# Side-chain substitutions in an antibody Fv modelled against a CutA-like protein

The target is a CutA-like periplasmic cation tolerance protein from Fokinia.

Target sequence: MISIIYTTFQTTHDAKEIAMKILHEKLAFCVNLIPGAQSFYLSEGKMQNIEEVVLLIKTVEKCEDNLMKFISVHHPYDIPFIAKIASIPKDKCNDLYVNWLQTSEQHNFS

Starting Fv, numbered sequentially along each chain: VH: QVQLVQSGAEVKKPGSSVKVSCKASGGWSPGDPITISWVRQAPGQGLEWMGGIFVPLGTANYAQKFQGRVTITADESTSTAYMELSSLRSEDTAVYYCARDQPSGFMDVWGQGTTVTVSS VL: DIQMTQSPSSVSTSVGDRVTITCRASQDTYDALAWYQQKPGKAPKLLIYDADKLQSGVPSRFSGSGSGTDFTLTISTLQPEDFATYYCQQYYNKRYTFGGGTKVDIK

Co-folded model of the target and the binder:
């Protein structure tokens, strides 16, 4: 099973830092940074709008708990949203990527 | 096998600045998520974290107490981090350590320390 | 910032004794806690990380325990070289803080 974890950061610098640390700690295979997200929410009845960077983190089920803890420890928000948003069977992913992931798991995660 | 070697002791006047260097022997691997922290210790006192820098991105983070007086930089080409403390006072007399943080944030390698004395 | 309260501030003890040092955080650290040993004139040395993990090369008489806000460093059988000052440090949220230290002296 391939897992996708979602979280957001206020700055690209914070997002890049956590992404590099996640990969170094071998908690994920790939981290996508998507800048320019517009986040809208109500605070005390008032509409708020901020710009964020979205992180999509591709990992495996066995790394999920350690990855979620690592993100929580390093996240600069008081109340960050950190969630698994997808669980993808290998037969629902293209063979070249699955093969790369297995090779990377053996080489980089061993 | 990384060693952190700091610049030598300094004697400074109140109101001046000091810049301490911290060189990683053997250098830094490009793209490694190296963080260098700065920690000080006044005579007879405990350890006090001042701030740190994430070297690959040059992104510094500072303790609230030092915000505005401390500047932490790194030169990846020379594998050297710097800490500059401005507007020195006598209570800034301390040993200043650099340390390498693990990505989680604990400090596994420490420099030998640099004594900074601020006196009239 | 998370305040770290370390106790006792000092302890007088003998070789062979069991020594226990405590550290309390003002809020949850998610077990992002380290223990350091410092001898006079020397840089600190890492002993324990992630609350209970022993750093490589550190003798097994040192152990860490606790979770959340309350943590303990234990020296099971004190050796002559263990007379030093011990510090805890939290590393949650990139704004690190140290405890005030515990000096372990010969009785």
């Amino acid at each position: 099973m391939i897992s996708i974890i979602y979280t957001t950061f206020q700055t690209t610098h914070d997002a890049k830092e956590i992404a590099m640390k996640i990969l170094h700690e071998k908690l994920a295979f790939c981290v996508n940074l998507i800048p320019g997200a517009q986040s809208f929410y109500l605070s005390e009845g008032k509409m708020q709008n901020i710009e964020e960077v979205v992180l999509l983190i591709k990992t495996v089920e066995k790394c999920e708990d350690n990855l979620m803890k690592f993100i929580s420890v390093h996240h600069p928000y008081d109340i960050p949203f950190i969630a698994k948003i997808a669980s993808i069977p290998k037969d629902k992913c293209n063979d070249l990527y699955v093969n790369w992931l297995q090779t990377s798991e053996q080489h980089n995660f061993s | 096998q990384v060693q952190l070697v700091q610049s030598g002791a300094e004697v400074k006047k109140p109101g001046s600045s000091v810049k301490v260097s911290c060189k990683a022997s053997g250098g830094w691997s490009p793209g490694d998520p190296i963080t260098i922290s700065w920690v000080r210790q006044a005579p007879g006192q405990g350890l006090e974290w001042m701030g740190g820098i994430f070297v690959p991105l040059g992104t510094a983070n500072y303790a609230q107490k030092f915000q505005g007086r401390v500047t932490i930089t790194a030169d990846e080409s020379t594998s050297t981090a710097y800490m500059e403390l401005s507007s020195l006072r006598s209570e800034d007399t301390a040993v200043y350590y650099c340390a390498r943080d693990q990505p989680s944030g604990f400090m596994d390698v420490w420099g030998q320390g640099t004594t900074v004395t601020v006196s009239s | 910032d998370i305040q770290m309260t370390q106790s006792p501030s000092s302890v007088s003890t003998s070789v062979g004794d069991r020594v226990t040092i405590t550290c309390r955080a003002s809020q949850d650290t998610y077990d992002a806690l380290a223990w350091y040993q410092q001898k006079p004139g020397k840089a600190p040395k890492l002993l324990i990380y992630d609350a209970d993990k022993l750093q490589s090369g550190v003798p097994s008489r040192f152990s860490g325990s606790g979770s959340g806000t309350d943590f303990t460093l234990t020296i099971s059988t004190l050796q002559p070289e263990d007379f030093a000052t011990y510090y805890c440090q939290q590393y949650y949220n990139k704004r690190y803080t140290f405890g005030g230290g515990t000096k372990v002296d010969i009785k």

All structures and effects reported here come from computational prediction rather than measurement.

## Tyrosine in place of light Lys94

Tyrosine in place of light Lys94 is likely, relative to the parent sequence, to be detrimental to binding. This CDR-L3 lysine forms salt bridges with target Asp14 and Glu17. The variant cannot be positioned reliably, but losing a positive charge beside these carboxylates is a plausible cause.

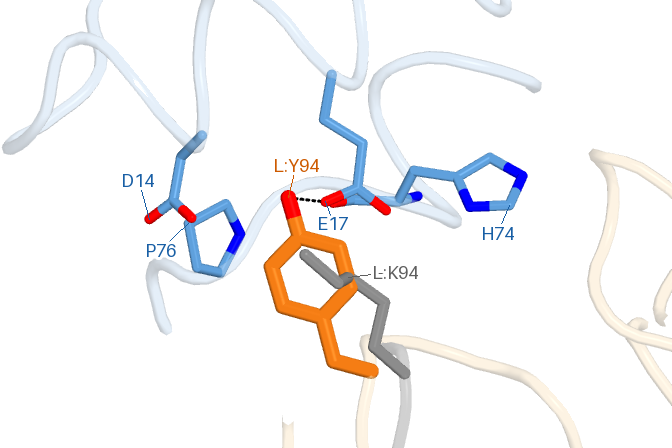
Tyrosine (orange) in place of light Lys94 (gray), with target Asp14, Glu17, His74 and Pro76 (blue). Dashes in these pictures mark polar contacts in a single prediction; the description keeps to bonds found in a majority of the models.

## Arginine in place of light Asp31

With arginine in place of light Asp31, predicted affinity declines. The CDR-L1 aspartate only grazes target Lys69. Reversing its charge may introduce repulsion, although the variant's placement is too uncertain to show this.

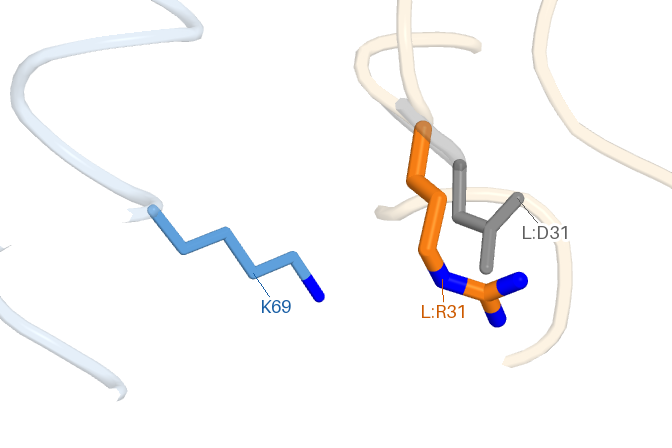
Arginine in place of light Asp31, with target Lys69.

## Asparagine in place of heavy Leu57

Asparagine in place of heavy Leu57 greatly worsens predicted affinity. The CDR-H2 leucine lies against target Lys16 and Glu17. That packing may be lost, but no dependable model emerges to explain so large an effect.

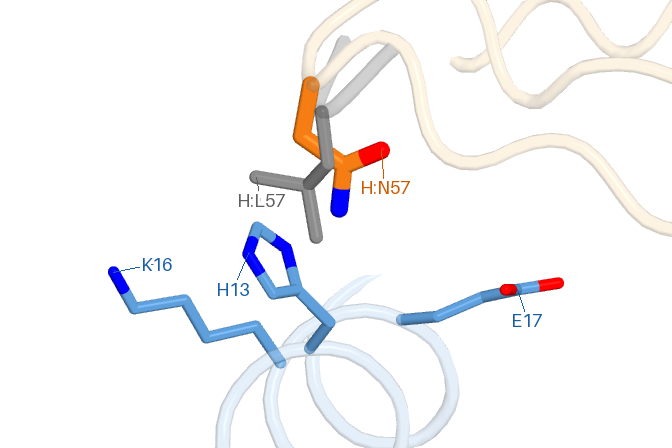
Asparagine in place of heavy Leu57, overlaid on the parent's pose, with target His13, Lys16 and Glu17.

## Isoleucine in place of heavy Pro56, aspartate in place of heavy Leu57

Substituting isoleucine for heavy Pro56 and aspartate for heavy Leu57 is predicted to be roughly neutral. Isoleucine preserves the proline's contact with target Met20. Aspartate trades the leucine's packing for a hydrogen bond to target His13, which heavy Phe54 now also touches. A polar residue is thus tolerated at 57 in this pairing, but the parent sequence is retained.

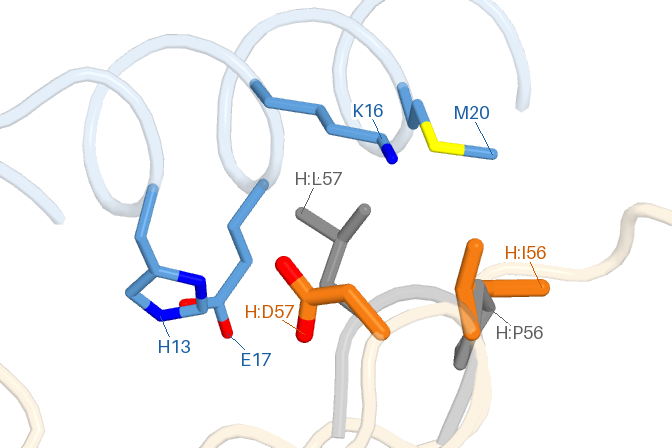
Isoleucine at heavy 56 and aspartate at heavy 57, with target His13, Lys16, Glu17 and Met20.

## Valine in place of heavy Gly31, aspartate in place of heavy Ser104

Valine in place of heavy Gly31, with aspartate in place of heavy Ser104, probably weakens binding. In the parent, the CDR-H1 glycine brushes target Met20 and the CDR-H3 serine brushes target Phe70 and His74. The variant's geometry is unresolved, and either substitution could be responsible.

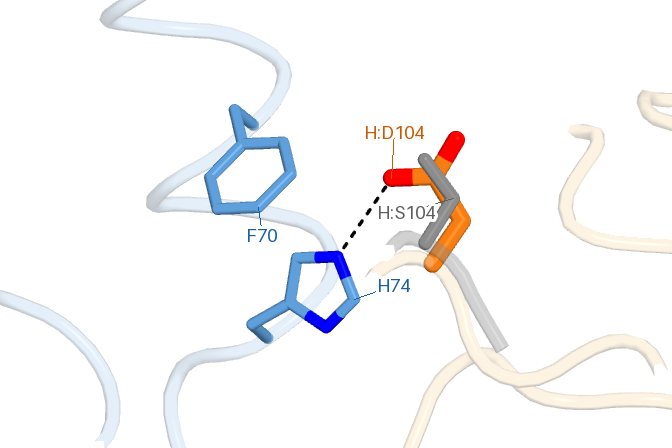
Aspartate in place of heavy Ser104, with target Phe70 and His74.

## Leucine in place of heavy Ser104, tyrosine in place of light Lys94

For leucine in place of heavy Ser104 and tyrosine in place of light Lys94, the prediction is a decline in affinity. No trustworthy pose results. The tyrosine, which removes the lysine's salt bridges, is unfavorable alone, and a larger nonpolar group near target Phe70 does not rescue it.

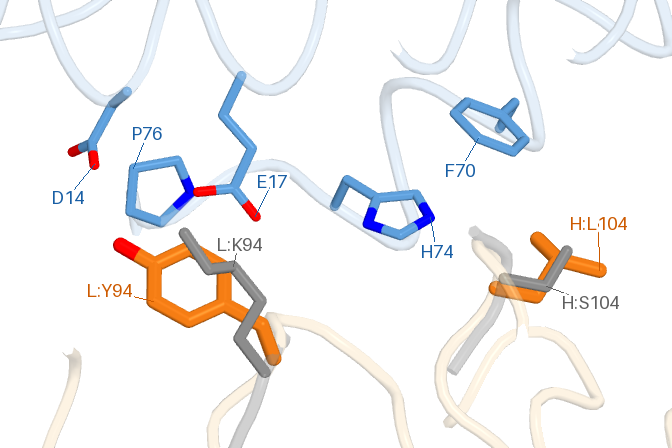
Leucine at heavy 104 and tyrosine at light 94, with target Asp14, Glu17, Phe70 and His74.

## Arginine in place of heavy Gly31, leucine in place of heavy Ser104

When arginine replaces heavy Gly31 and leucine replaces heavy Ser104, modelled affinity worsens. Both exchange a small, marginally contacting residue for a bulky one. Crowding or lost glycine flexibility is conceivable, but the uncertain structure establishes neither.

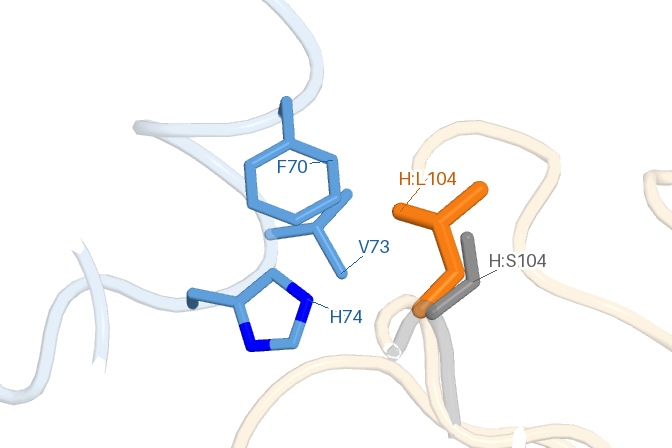
Leucine in place of heavy Ser104, with target Phe70, Val73 and His74.

## Tyrosine in place of heavy Phe54

Tyrosine in place of heavy Phe54 sharply reduces predicted affinity. This CDR-H2 ring rests on target Glu17, Met20 and Lys21, along one helix. The variant has no credible pose, but since only a hydroxyl is added, the site may lack room or a hydrogen-bonding partner for it.

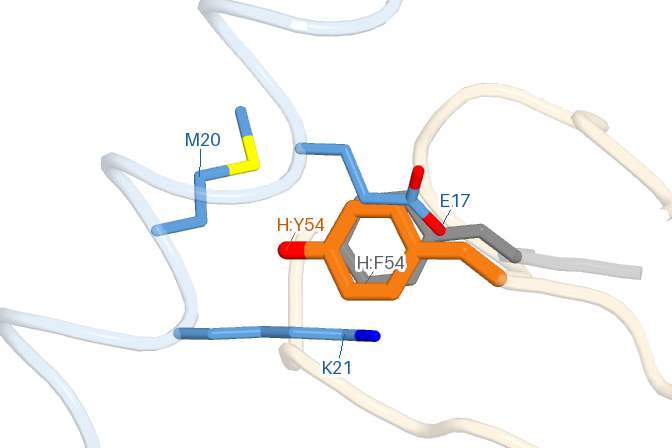
Tyrosine in place of heavy Phe54, with target Glu17, Met20 and Lys21.

## Aspartate in place of heavy Pro103, tyrosine in place of light Lys94

Aspartate in place of heavy Pro103, with tyrosine in place of light Lys94, is likely to be highly detrimental to binding. The CDR-H3 proline contacts target Lys21 and Glu25, and its backbone hydrogen-bonds to target His74. The variant's contacts are indeterminate. It fares worse than the tyrosine alone, suggesting an added cost from losing the rigid ring or bringing a carboxylate near Glu25.

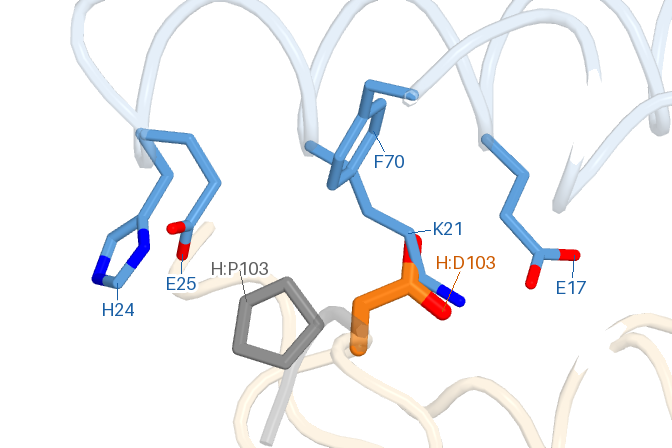
Aspartate in place of heavy Pro103, overlaid on the parent's pose, with target Lys21, His24 and Glu25.

## Lysine in place of light Asn93

With lysine in place of light Asn93, predicted affinity improves. The CDR-L3 asparagine makes a main-chain hydrogen bond with the backbone of target Val73. Lysine keeps it, lies against target His75, and hydrogen-bonds to the backbone of target Ser72, His75 and Tyr77. Its long, amine-tipped side chain appears well suited to the carbonyls exposed where this helix ends. Although light Lys94 loses its salt bridge to target Asp14, this variant becomes the parent sequence.

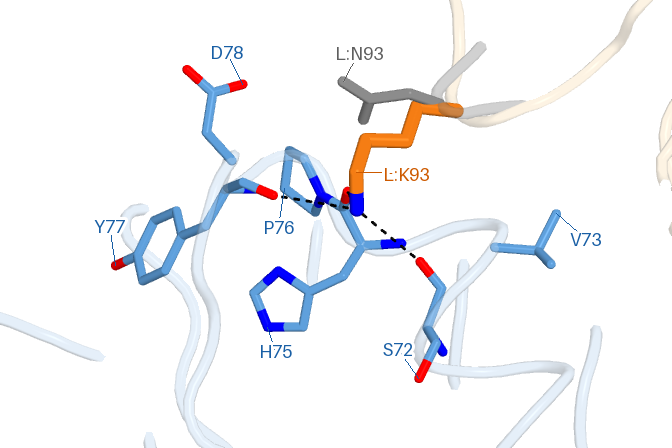
Lysine in place of light Asn93, with target Ser72, Val73, His75 and Tyr77.

## Arginine in place of heavy Ser104, leucine in place of light Tyr91

Arginine in place of heavy Ser104, with leucine in place of light Tyr91, raises modelled affinity. Both original residues barely reach the target. Arginine now packs against target Glu25 and forms a salt bridge with it, while the CDR-L3 leucine settles on target Val73.

Light Tyr30 also gains contact with target Lys69, Ser72 and Val73, whereas light Tyr92 leaves Val73 and light Lys93 loses its bond to Ser72. Charge pairing and nonpolar packing may both contribute, and both substitutions are carried forward.

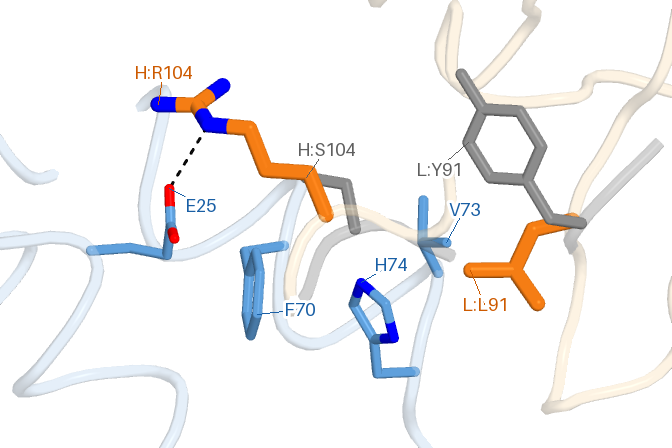
Arginine at heavy 104 and leucine at light 91, with target Glu25, Phe70, Val73 and His74.

## Glutamine in place of heavy Leu57, leucine in place of heavy Arg104

Substituting glutamine for heavy Leu57 and leucine for heavy Arg104 is predicted to reduce affinity. Glutamine leaves target Lys16 and Glu17 to contact target His13 and hydrogen-bond to its backbone. Leucine touches target Glu25 and Phe70 but cannot form a salt bridge. Heavy Pro103 also loses its bond to target His74 and light-chain contacts shift, so no single cause stands out.

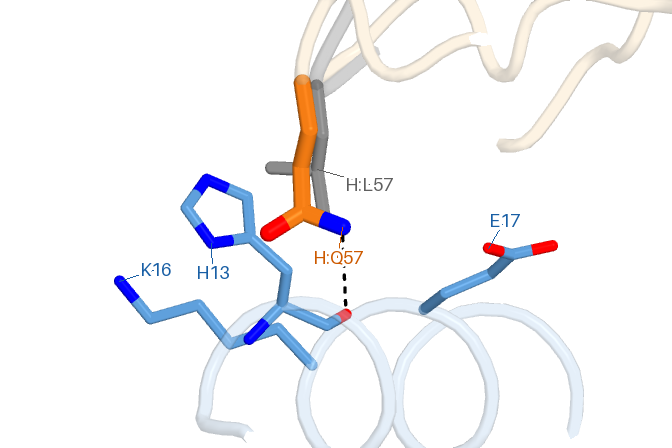
Glutamine in place of heavy Leu57, with target His13, Lys16 and Glu17.

## Methionine in place of light Tyr30, serine in place of light Lys93

Methionine in place of light Tyr30, with serine in place of light Lys93, is likely to impair binding. Methionine stays on target Lys69, adding a backbone hydrogen bond, but gives up the CDR-L1 ring's contact with target Ser72 and Val73. Serine hydrogen-bonds to the target backbone yet lacks the lysine's packing, here on target Tyr77 and Asp78. Reduced surface coverage may explain the result, even though light Tyr92 moves onto Ser72 and Val73.

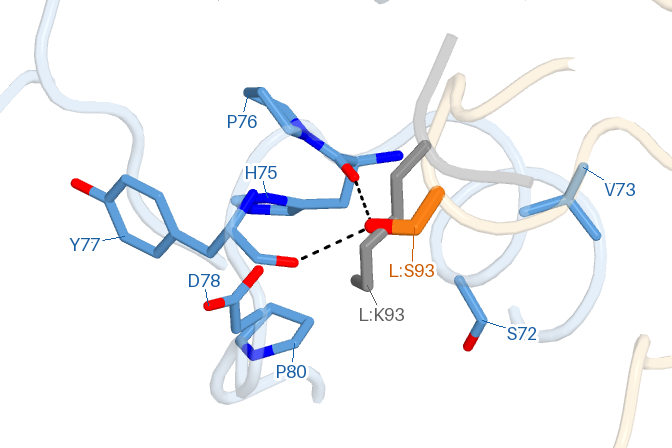
Serine in place of light Lys93, with target Val73, His75, Tyr77 and Asp78.

## Threonine in place of heavy Arg104, leucine in place of light Tyr92

For threonine in place of heavy Arg104 and leucine in place of light Tyr92, predicted affinity scarcely departs from the parent's. Threonine touches target Glu25 without a salt bridge, and heavy Pro103 loses its hydrogen bond. Meanwhile, leucine sits more firmly on target Val73 than the tyrosine does, and light Arg95 pairs with target Asp78. These changes may offset one another, and the parent sequence stands.

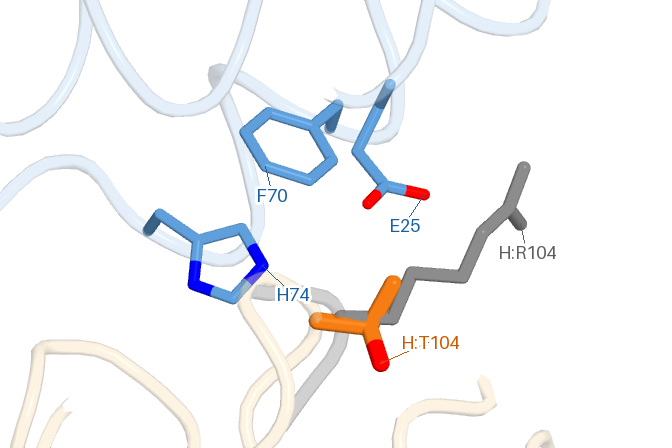
Threonine in place of heavy Arg104, with target Glu25, Phe70 and His74.

## Isoleucine in place of heavy Pro103

With isoleucine in place of heavy Pro103, computed affinity falls steeply. Isoleucine keeps the contacts with target Lys21, His24 and Glu25 and adds Phe70, but lacks the backbone bond to His74. Heavy Pro33, light Tyr30 and light Leu91 lose contact with target Met20, Lys69 and Val73, respectively. Together with the aspartate variant, this suggests that proline holds CDR-H3 in a shape that seats both chains.

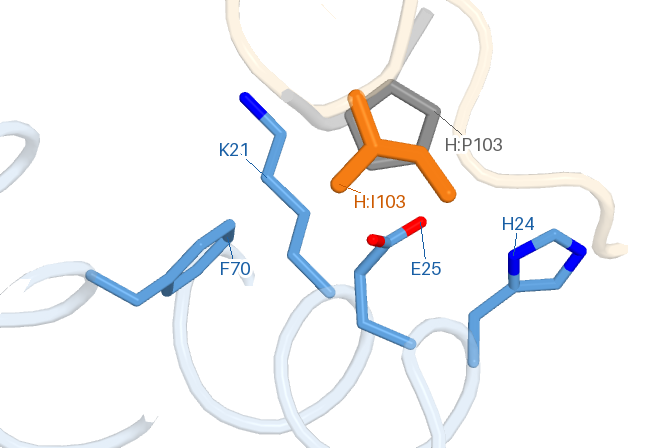
Isoleucine in place of heavy Pro103, with target Lys21, His24, Glu25 and Phe70.

## Serine in place of heavy Pro33, tyrosine in place of heavy Arg104

Substituting serine for heavy Pro33 and tyrosine for heavy Arg104 greatly reduces predicted affinity. The CDR-H1 proline spans target Met20, Lys21 and His24, whereas serine reaches only His24. Tyrosine lies against target Glu25 and Phe70 without the salt bridge. Since threonine is tolerated at 104 in another pairing, lost proline packing or the tyrosine's bulk may matter more than charge.

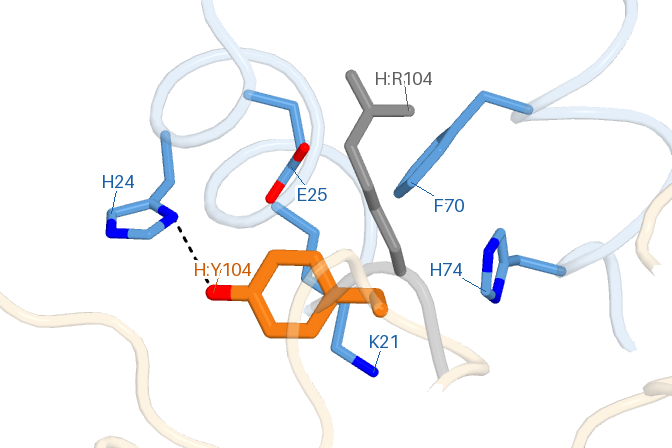
Tyrosine in place of heavy Arg104, with target Glu25, Phe70 and His74.

## Aspartate in place of heavy Thr35, isoleucine in place of light Thr29

Aspartate in place of heavy Thr35, with isoleucine in place of light Thr29, is likely to benefit binding. In CDR-H1, aspartate turns a glancing contact with target Lys21 into a salt bridge, although it approaches the like charge of target Glu17. In CDR-L1, the threonine skims target Val73 and the isoleucine makes no persistent contact.

Heavy Arg104, light Asp31 and light Tyr92 gain packing on target Phe70, Lys69 and Val73, respectively, while CDR-H2 sheds some contacts and heavy Pro103 loses its hydrogen bond. The salt bridge is a plausible contributor, but an indirect effect of isoleucine cannot be excluded. Both substitutions enter the parent sequence.

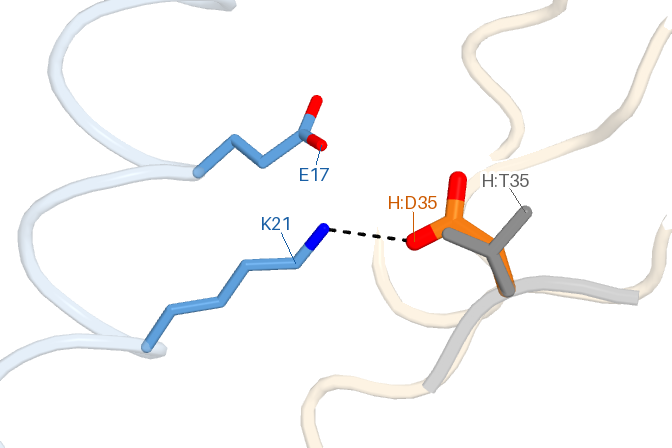
Aspartate in place of heavy Thr35, with target Glu17 and Lys21.

## Tryptophan in place of light Lys93

With tryptophan in place of light Lys93, predicted affinity declines. The main-chain bond to target Val73 survives, and the indole rests on target His74, His75 and Pro76. However, the hydrogen bonds to the backbone of target Ser72, His75 and Tyr77 disappear, and light Tyr30 leaves Val73. Aromatic packing seems a poor exchange for the lysine's polar interactions.

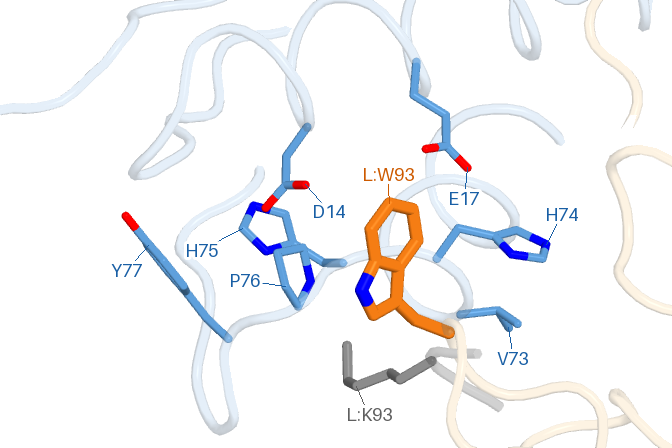
Tryptophan in place of light Lys93, with target Val73, His74, His75, Pro76 and Tyr77.

## The final design and the target's preferences

The best design carries heavy Asp35 and Arg104 with light Ile29, Leu91 and Lys93. It is predicted to bind far better than the starting Fv, with moderate confidence in the modelled interface.

Final sequence: VH: QVQLVQSGAEVKKPGSSVKVSCKASGGWSPGDPIDISWVRQAPGQGLEWMGGIFVPLGTANYAQKFQGRVTITADESTSTAYMELSSLRSEDTAVYYCARDQPRGFMDVWGQGTTVTVSS VL: DIQMTQSPSSVSTSVGDRVTITCRASQDIYDALAWYQQKPGKAPKLLIYDADKLQSGVPSRFSGSGSGTDFTLTISTLQPEDFATYYCQQLYKKRYTFGGGTKVDIK

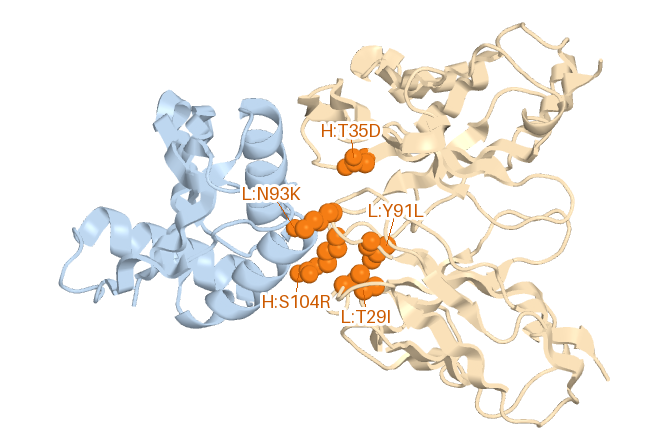
The final complex, with the target pale blue, the binder pale orange and the substituted side chains as orange spheres.

Along the target helix bearing Met20, Lys21 and His24, the predictions favor nonpolar rings: heavy Pro33, Phe54 and Pro103. Heavy 56 accepts proline or, paired with Asp57, isoleucine against Met20. They also favor complementary charges, with light Lys94 facing target Glu17, light Asp31 facing Lys69, heavy Asp35 facing Lys21 and heavy Arg104 facing Glu25. The last two arrive with other substitutions, and the arginine appears replaceable.

Around target Val73, the predictions favor aromatic or aliphatic cover from light 30 and 92. For the adjoining target backbone they favor a long hydrogen-bond donor, lysine, at light 93, the only improvement attributable to a single substitution.

They disfavor a hydroxyl on heavy Phe54, asparagine at heavy 57, replacement of heavy Pro103, arginine at light 31 and aromatics at light 93 or 94. Enlarging heavy Gly31 or replacing heavy Pro33 also appears unfavorable, although that evidence comes only from paired substitutions.